# Reading a nanobody interface on a flavodoxin-like domain, one change at a time

What is the target, and what is the binder? The target is a flavodoxin domain-containing protein from Actinomycetota, and the sequence shown may be one domain of it. Flavodoxin-like domains typically bind a flavin cofactor. The binder is a nanobody of 120 residues, numbered here sequentially along the chain.

Target sequence: MSKFMVVYGTKSGCTRGVAQRIGECLARKGADVDVVSAQEADGLAAYDAVIVGSGIRMSQWHEPARAWVAQNAEQLQQIPVAFYTVNLTMAKEPERAPEVRAWTDPVIESSGVSPLDIGLFAGWNEPKEFSFIERTVLKALKAPQGDFRDWDAIDAWAETVSEKMGV

Starting nanobody: QVQLQESGGGLVQPGGSLRLSCAASGSIFSIAVMGWYRQDPGKGRELVALIFDDGSTLYAGSVKGRFTISRDNAKNTVYLEMSSLKPEDTAVYYCNALPKTRTSFDYAFWGQGTQVTVSS

Backbone model:
């Protein structure tokens, strides 16, 4: 049975929860799945496929996820890989999906990893998870508070990716 | 679509000064926040300074008192006056802009960056 690593690039409960849900969907399809943070993820030798994603801040992946992909680029180029992002833009302005997808281009370009798919997920805005400066920016932007994750969309995407990866 | 063009970077001795400029062009919509970030190779971008459309400002602790951000609304241009420069200020400096309408913290426009090098 194939072994999958599902990696998330932030300490935020939002992106961790998305990674956990993807892992659950893969496990229901019969995969052996480890869900790990980018800071705690070790080598890839035991894994046949990787799904790695990040929250987004100012049109960029968080540094831990970006760094992890760069550090593991050679191995990731040898196995099936999918990327995903979690952000408020997909909650508020889903018509901007092409722009949201393009925020992953720097990760692709710098690593040379060609993902099979890129998942674009709505996230949450929980003030407790932001610094004072970040909360001040969110207030100036009138960003909505709440949990906007679409679990049906996440499940559907995980199903699609599992099929592309042969689960 | 907003384009951001930075200028004013260069080589300067410790204790010196530089003025960075960032001109915004393209789409004609209000920008809520403009700012400066800096980045060492292989690291994430670090906040330096922000200026809001009401004129209020925020600074990273490492630059407070040495750097001043300002905005010329007629030109859609933001400036970073840097003084008492230290070797640890060496970085690529990026301008960014967060548009006012229906934005989230995760959506921003970025410039191409301008190199600042502080060395003897």
């Amino acid at each position: 049975m194939s072994k999958f690593m599902v990696v998330y690039g932030t300490k935020s409960g939002c992106t961790r929860g998305v990674a956990q849900r993807i892992g659950e969907c893969l496990a229901r399809k019969g995969a052996d799945v480890d869900v790990v943070s980018a800071q705690e993820a070790d080598g890839l030798a035991a894994y046949d496929a990787v799904i790695v994603g990040s929250g987004i801040r100012m049109s960029q992946w968080h540094e831990p996820a970006r760094a992890w992909v760069a550090q593991n680029a050679e191995q990731l180029q040898q196995i099936p890989v999918a990327f995903y992002t979690v952000n408020l833009t997909m909650a508020k302005e889903p018509e901007r999906a092409p722009e949201v997808r393009a925020w992953t281009d720097p990760v692709i370009e710098s690593s040379g990893v060609s993902p099979l798919d890129i998942g674009l997920f709505a996230g949450w805005n929980e003030p407790k998870e932001f610094s004072f400066i970040e909360r001040t920016v969110l207030k100036a932007l009138k960003a909505p508070q709440g949990d906007f994750r679409d679990w049906d969309a996440i499940d559907a995407w995980a199903e699609t990716v599992s099929e592309k990866m042969g689960v | 679509q907003v384009q951001l063009q930075e200028s004013g970077g260069g080589l300067v001795q410790p204790g010196g000064s530089l003025r960075l400029s960032c001109a915004a062009s393209g789409s004609i919509f209000s920008i809520a926040v403009m700012g400066w970030y800096r980045q060492d190779p292989g690291k994430g971008r670090e906040l330096v300074a922000l200026i809001f459309d009401d004129g209020s400002t925020l600074y990273a602790g490492s630059v407070k008192g040495r750097f001043t951000i300002s905005r010329d609304n007629a030109k859609n241009t933001v400036y970073l006056e840097m003084s008492s420069l230290k070797p640890e200020d060496t970085a690529v400096y990026y301008c960014n802009a967060l548009p006012k309408t229906r934005t989230s913290f995760d959506y921003a426009f970025w410039g191409q960056g301008t190199q600042v090098t502080v060395s003897s």

How does the starting design sit? Its CDR3 does most of the work. Binder Phe105 packs among target Arg57, Met58, Phe130, Glu134, Val137 and Leu138, while binder Asp106 forms a dense set of hydrogen bonds around target Met58, Ser59, Leu88 and Thr89. Binder Tyr107 reaches target Arg96, Glu99 and Trp103. From CDR2, binder Phe52 and Leu58 lie against a target helix that includes Ile133, Thr136, Val137 and Ala140. Framework residues Tyr37, Leu47 and Trp110 add contacts at the edge.

How are the changes judged? Structures and outcomes alike are computed, not measured. Each mutant is compared with the parent, the best design so far; a favorable mutant becomes the next parent.

## 1. What does F52S do in CDR2?

Replacing binder Phe52 with serine is computed to be strongly unfavorable, so the parent stays as it is. In the parent, the phenylalanine ring packs against target Thr136, Val137 and Ala140. The mutant's serine has no reliably predicted placement, so its new contacts cannot be read. A likely reason is that serine is too small and too polar to replace an aromatic ring on this largely nonpolar patch.

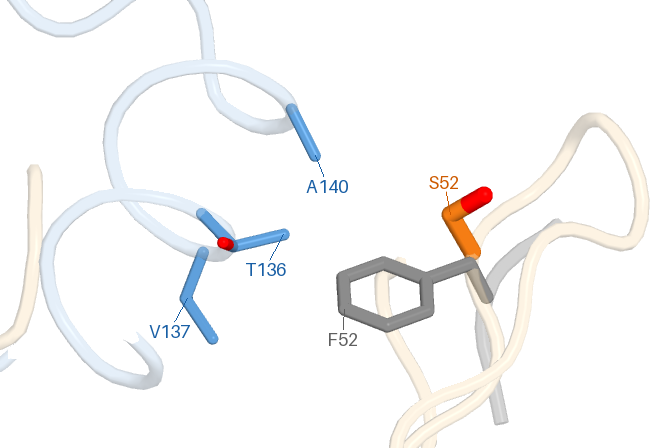
Close-up of F52S, with the old side chain in gray, the new one in orange and target Thr136, Val137 and Ala140 in blue. Throughout, dashed lines are the polar contacts of just the one model drawn; only those that persist from model to model count as bonds in the text.

## 2. What if a neighboring CDR2 residue grows, as in L50F?

Strongly unfavorable is the computed verdict on L50F, and the parent is kept. Binder Leu50 only grazes target Ile133 and Val137, so it looks like a position with contact to gain. Yet the phenylalanine is not placed with any confidence in the model. Both side chains are nonpolar, so the likelier problem is size: the larger ring may not fit where leucine does.

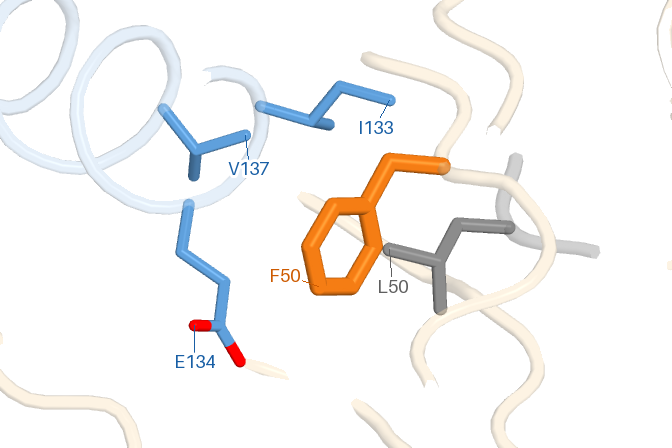
Close-up of L50F with target Ile133, Glu134 and Val137.

## 3. Does F52Y, which keeps the ring but adds a hydroxyl, behave differently from serine?

No: F52Y is also computed to be strongly unfavorable, and the parent does not change. The phenylalanine it replaces rests on target Thr136, Val137 and Ala140, and the tyrosine's position there cannot be trusted. Since the aromatic ring is retained, the added polar hydroxyl is the probable source of trouble beside mostly nonpolar neighbors.

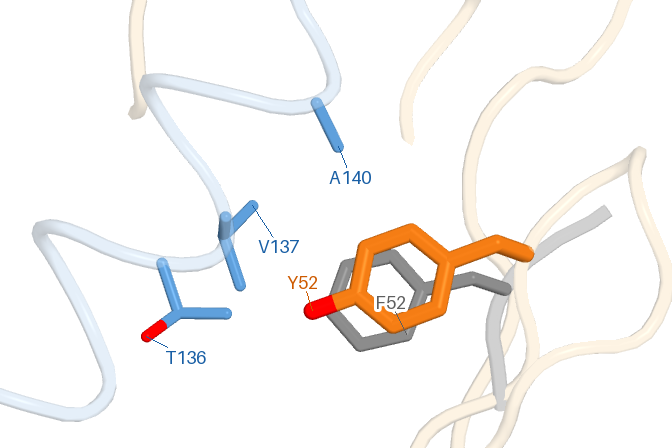
Close-up of F52Y with target Thr136, Val137 and Ala140.

## 4. Can a greasy side chain stand in for the CDR3 aspartate, as in D106L?

The D106L mutant is computed to be strongly unfavorable, leaving the parent in place. Binder Asp106 is the best-connected polar residue in the parent. Its backbone hydrogen-bonds with the backbone of target Met58 and Ser59, and its side chain hydrogen-bonds to the backbone of target Leu88 and Thr89 and to the Thr89 side chain. The model gives no dependable position for the leucine. Leucine's side chain cannot form hydrogen bonds, which probably explains much of the loss.

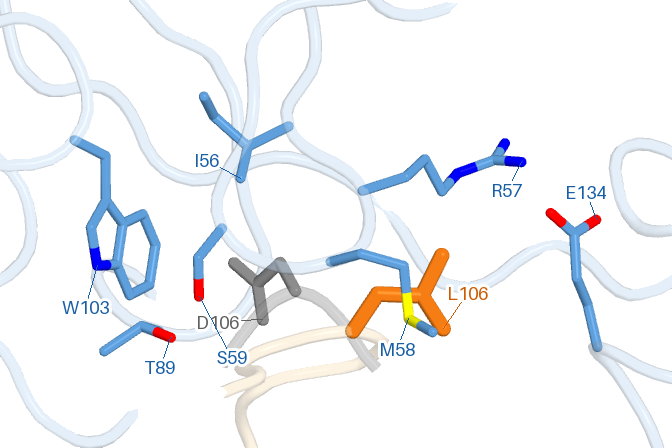
Close-up of D106L with target Ile56, Arg57, Met58, Ser59, Thr89, Trp103 and Glu134.

## 5. What happens when two CDR3 residues grow together, in D106W/A108L?

This double mutant is computed to be strongly unfavorable, and neither change is carried forward. Asp106 brings the hydrogen bonds just described; binder Ala108 packs on target Met58, and its backbone hydrogen-bonds to Ser59. Neither new side chain is confidently placed. Losing the aspartate's charged, hydrogen-bonding group is a plausible cause, but the pair cannot show how much A108L adds.

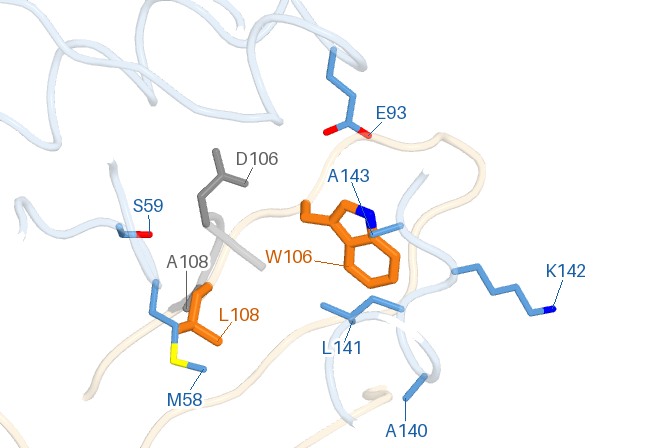
Close-up of D106W/A108L, laid onto the parent's pose, with target Met58, Ser59, Glu93, Ala140, Leu141, Lys142 and Ala143.

## 6. Is a positive charge welcome at the next position, as in Y107K?

Y107K is computed to be strongly unfavorable, so Tyr107 remains. In the parent this tyrosine hydrogen-bonds to target Arg96 and Glu99 and packs on both of them as well as on Trp103. The lysine has no dependable pose. It lacks an aromatic ring to set against Trp103, and its positive charge would probably be unwelcome near Arg96, even with Glu99 close by.

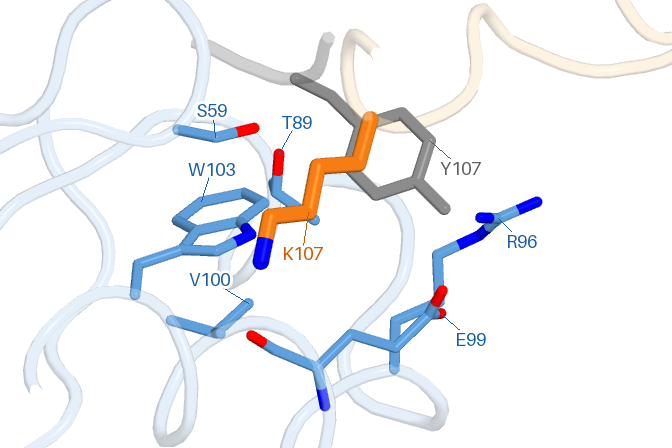
Close-up of Y107K, laid onto the parent's pose, with target Ser59, Thr89, Arg96, Glu99, Val100 and Trp103.

## 7. Does a smaller nonpolar residue fare differently at the aspartate position, as in D106V?

D106V is computed to be unfavorable, plainly so, though less severely than D106L. The parent is retained. The same aspartate hydrogen bonds to target Leu88 and Thr89 are at stake, along with packing on Ile56, Asn87 and Leu88, and the valine's placement is again uncertain. Like leucine, valine has no side-chain group for hydrogen bonding, which fits the direction of the result. The contacts do not say why the penalty is smaller.

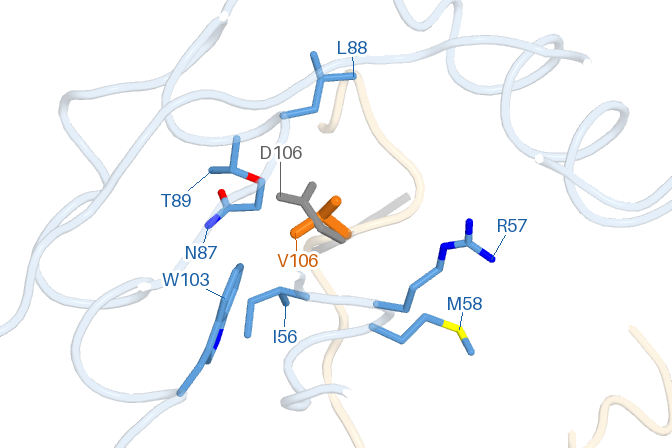
Close-up of D106V with target Ile56, Arg57, Met58, Asn87, Leu88, Thr89 and Trp103.

## 8. Can merely moving a branch matter, as in L98I?

L98I is computed to be favorable, and the mutant becomes the new parent. Binder Leu98, near the start of CDR3, packs on target Met58 and Leu141; isoleucine keeps only the Leu141 contact. Elsewhere, binder Arg102 now packs on target Arg96 and forms a salt bridge with Glu99, while Tyr107 gives up its packing on Arg96 and its hydrogen bond to Glu99. Both side chains at position 98 are nonpolar and equal in size, so the local contacts do not explain the gain. The new salt bridge may contribute.

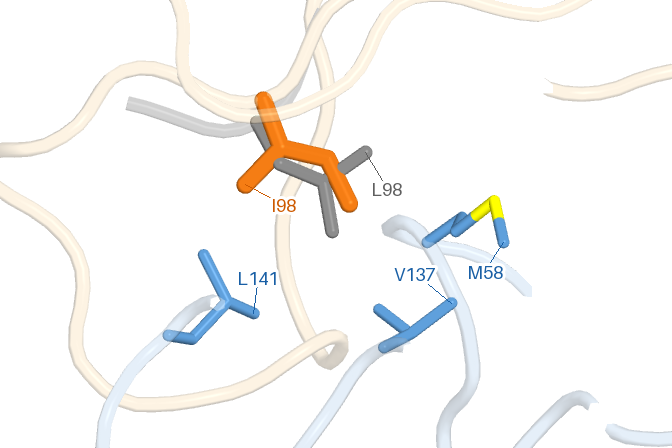
Close-up of L98I with target Met58, Val137 and Leu141.

## 9. What does the CDR3 pair T103P/F105L do?

Together, T103P and F105L are computed to be favorable, and both join L98I in the parent. Binder Thr103 has only marginal contact with target residues such as Leu141 and Ala143; the proline packs on those two. At position 105, leucine keeps the neighbors phenylalanine had in the parent: target Arg57, Phe130, Glu134, Val137 and Leu138, plus the backbone hydrogen bonding with Met58. Perhaps the site rewards nonpolar character more than an aromatic ring at 105, but the two changes arrive together and the credit cannot be divided.

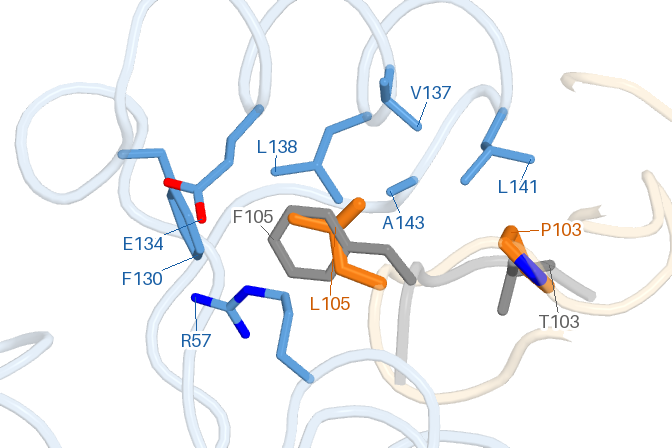
Close-up of T103P/F105L with target Arg57, Phe130, Glu134, Val137, Leu138, Leu141 and Ala143.

## 10. Does the tyrosine at 107 need its hydroxyl, or will Y107F do?

Phenylalanine is computed to be favorable here, and Y107F is carried forward. By this stage, the tyrosine's remaining notable contact is its packing on target Trp103; the hydrogen bonds it made in the starting design are no longer present. Phenylalanine keeps that packing. The likely lesson is that a hydroxyl without a partner is a burden beside a large aromatic surface, and removing it costs nothing visible.

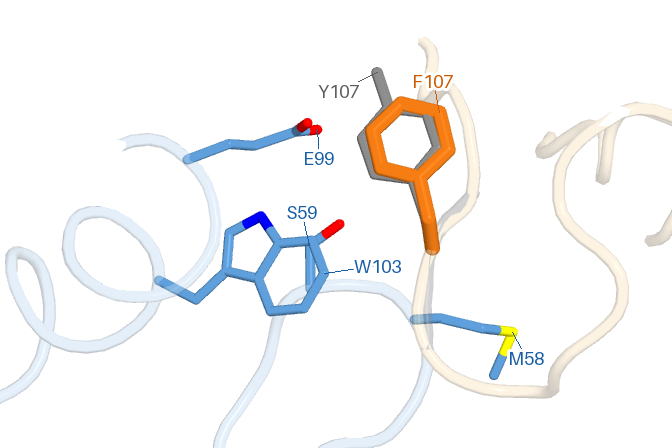
Close-up of Y107F with target Met58, Ser59, Glu99 and Trp103.

## 11. Could an aromatic residue replace the CDR3 arginine, as in R102Y?

The answer is computed to be unfavorable, and Arg102 stays in the parent. This arginine packs on target Arg96, despite the like charge, and forms a salt bridge with target Glu99. The tyrosine packs on Thr89 and Arg96 instead, and binder Ala108 gains a backbone hydrogen bond to Ser59. Those gains do not seem to repay the lost salt bridge, which tyrosine, being uncharged, cannot form.

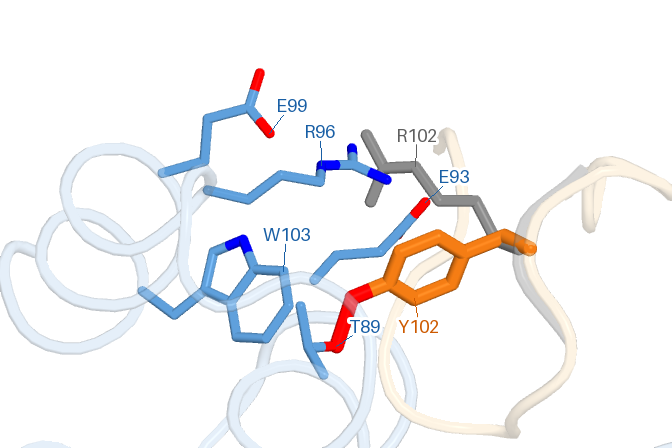
Close-up of R102Y with target Thr89, Glu93, Arg96, Glu99 and Trp103.

## 12. Does position 50 accept a polar aromatic residue, as in L50Y?

L50Y is computed to be strongly unfavorable in the improved parent, which remains unchanged. As before, Leu50 makes only slight contact with target Ile133 and Val137, and the tyrosine that replaces it has no trustworthy placement. The outcome matches that of L50F, so the bulk shared by the two aromatic rings is a reasonable suspect.

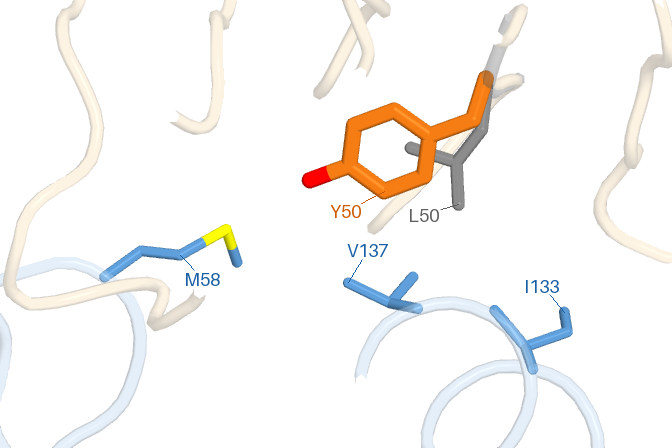
Close-up of L50Y, laid onto the parent's pose, with target Met58, Ile133 and Val137.

## 13. What do two modest swaps do together, in V33T/K100R?

The V33T/K100R mutant is computed to be strongly unfavorable, and neither change is kept. Binder Val33, in CDR1, just brushes target Val137, and threonine loses even that. Binder Lys100, in CDR3, has a faint contact with target Leu141 that arginine preserves. Such small differences do not explain so large a loss, and the pair does not reveal which change is responsible.

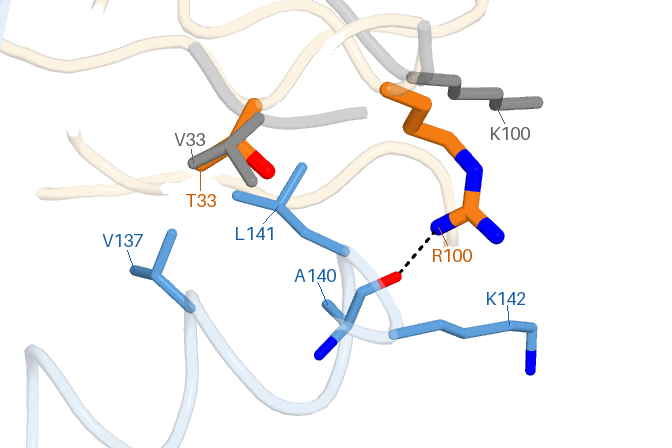
Close-up of V33T/K100R with target Val137, Ala140, Leu141 and Lys142.

## 14. What if CDR3 loses a proline and a serine at once, in P99L/S104G?

This combination is computed to be strongly unfavorable, so the parent keeps both residues. Binder Pro99 has slight contact with target Leu141, and binder Ser104 packs on target Leu88. Neither replacement is confidently positioned. One possibility is greater loop flexibility, since proline is rigid and glycine is the most flexible residue, but the changes are not separated here.

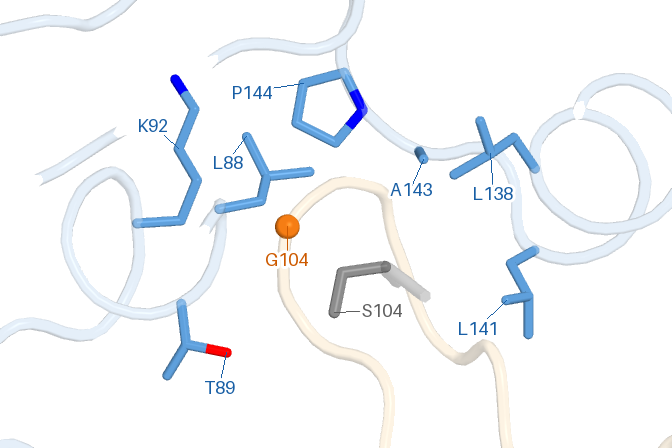
Close-up of P99L/S104G, laid onto the parent's pose, with target Leu88, Thr89, Lys92, Leu138, Leu141, Ala143 and Pro144.

## 15. Does filling more space at position 104 help, as in S104Y?

S104Y is computed to be unfavorable, and the serine stays. On contacts alone this is surprising: serine packs only on target Leu88, whereas tyrosine touches Leu88, Thr89, Lys92 and Pro144, and binder Gly44 gains a backbone hydrogen bond to Glu63. The listed contacts therefore do not explain the loss. More contact is not automatically better, and the cost of fitting a bulky ring here may outweigh it.

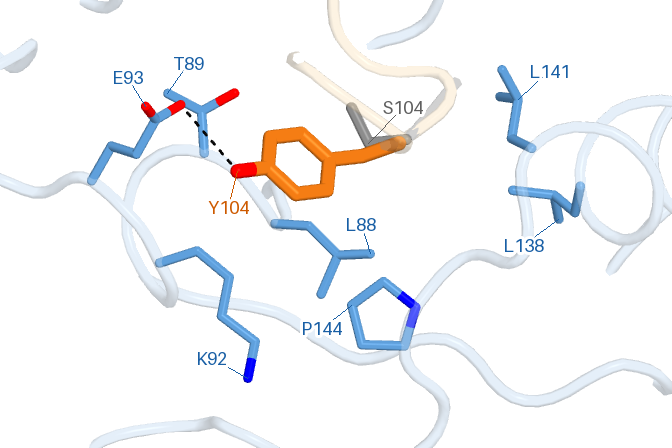
Close-up of S104Y with target Leu88, Thr89, Lys92, Glu93, Leu138, Leu141 and Pro144.

## 16. Is proline essential at position 103, or will P103I serve?

P103I is computed to be neutral, about level with the parent, so proline is retained. In the current parent, Pro103 makes only light contact with target Leu88, Leu141, Lys142, Ala143 and Pro144. Isoleucine packs on Lys92 and Pro144, while binder Asp106 loses its packing on Leu88. Both residues are nonpolar, which may be enough at this lightly engaged spot.

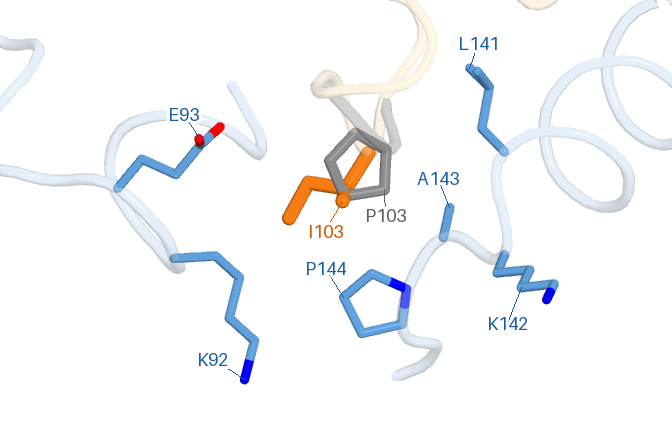
Close-up of P103I with target Lys92, Glu93, Leu141, Lys142, Ala143 and Pro144.

## 17. Would a negative charge at 107 profit from the nearby arginine, as in F107E?

F107E is computed to be strongly unfavorable, and Phe107 stays. The glutamate does form a salt bridge with target Arg96 and still packs on Trp103. Binder Pro103 and Ala108 gain contacts too. However, binder Arg102 loses its salt bridge with target Glu99. The exchange looks poor, probably because a charged side chain suits the Trp103 surface less well than an aromatic one.

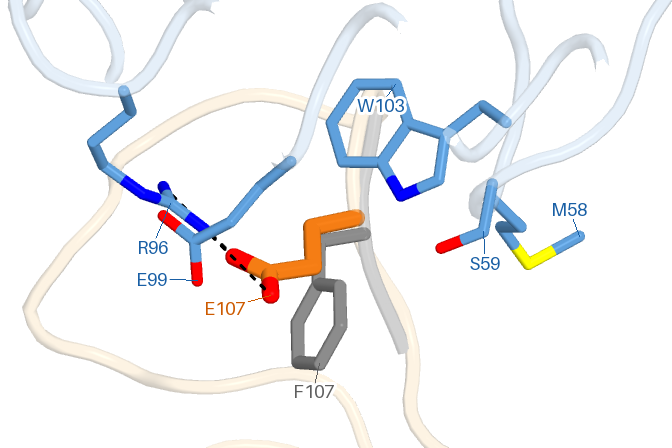
Close-up of F107E with target Met58, Ser59, Arg96, Glu99 and Trp103.

## 18. What does P103L/F107R do to the same stretch of CDR3?

P103L/F107R is computed to be strongly unfavorable, leaving the parent as it stands. Pro103 touches its neighbors lightly, while Phe107 packs on target Trp103; neither replacement has a reliable pose. Arginine brings positive charge near target Arg96 and gives up the aromatic ring, a plausible cause given how lysine and glutamate fare at 107. The contribution of P103L remains unresolved.

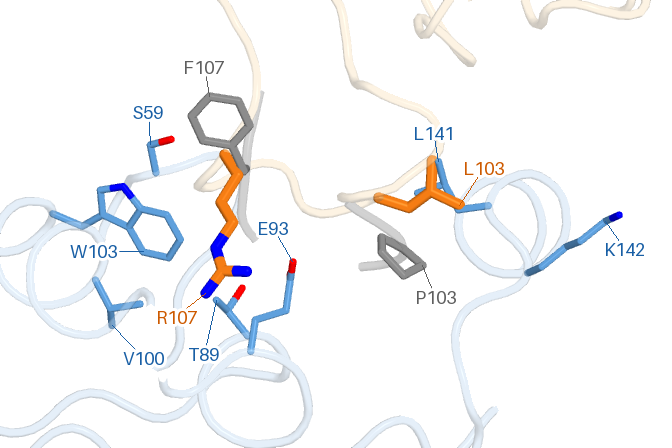
Close-up of P103L/F107R, laid onto the parent's pose, with target Ser59, Thr89, Glu93, Val100, Trp103, Leu141 and Lys142.

## Which design comes out best?

The best design carries L98I, T103P, F105L and Y107F, and is computed to be strongly favorable relative to the starting nanobody. Its interface is confidently predicted, though whether it binds in reality is unknown.

Final nanobody: QVQLQESGGGLVQPGGSLRLSCAASGSIFSIAVMGWYRQDPGKGRELVALIFDDGSTLYAGSVKGRFTISRDNAKNTVYLEMSSLKPEDTAVYYCNAIPKTRPSLDFAFWGQGTQVTVSS

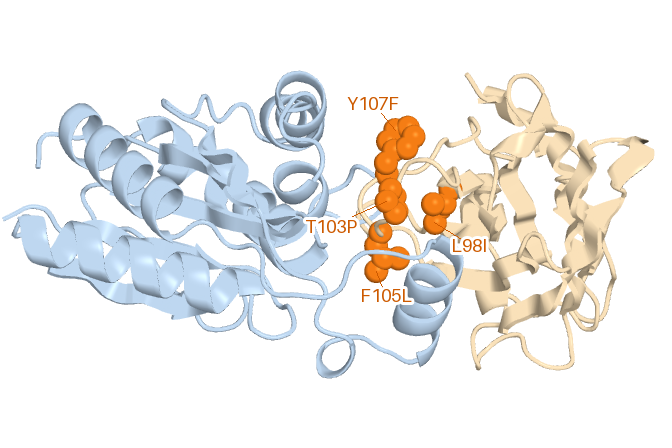
The whole final complex, with the target in pale blue, the binder in pale orange and the side chains that differ from the start as orange spheres.

## What does this target want from a binder?

The predictions favor a nonpolar CDR2 contact on the target helix around Thr136, Val137 and Ala140. Phenylalanine at binder position 52 fills that role, while serine and tyrosine both fail. Leucine is preferred at position 50, where both larger aromatics tested are strongly unfavorable.

In CDR3, aspartate at 106 is the polar anchor, hydrogen-bonding to target Leu88 and Thr89; no nonpolar replacement tried there is favorable. Beside it, position 107 calls for an uncharged aromatic residue against target Trp103. Phenylalanine is favored over tyrosine, and lysine and glutamate are best avoided. Arginine at 102 is worth keeping for its salt bridge with target Glu99.

Some positions reward restraint. Serine at 104 is preferred to tyrosine despite tyrosine's wider contacts, while glycine there was tested only alongside P99L. Isoleucine is favored over leucine at 98. Leucine at 105 suits the pocket around target Phe130, Val137 and Leu138, but its benefit is not separated from that of proline at 103, where isoleucine does about as well.

Other questions stay open: V33T and K100R were tried only as a pair, and A108L only alongside the loss of Asp106. The broad pattern is to keep nonpolar side chains on the nonpolar patches, keep Asp106 and Arg102 where they have polar partners, and not assume that a bigger side chain or an extra contact brings a better prediction.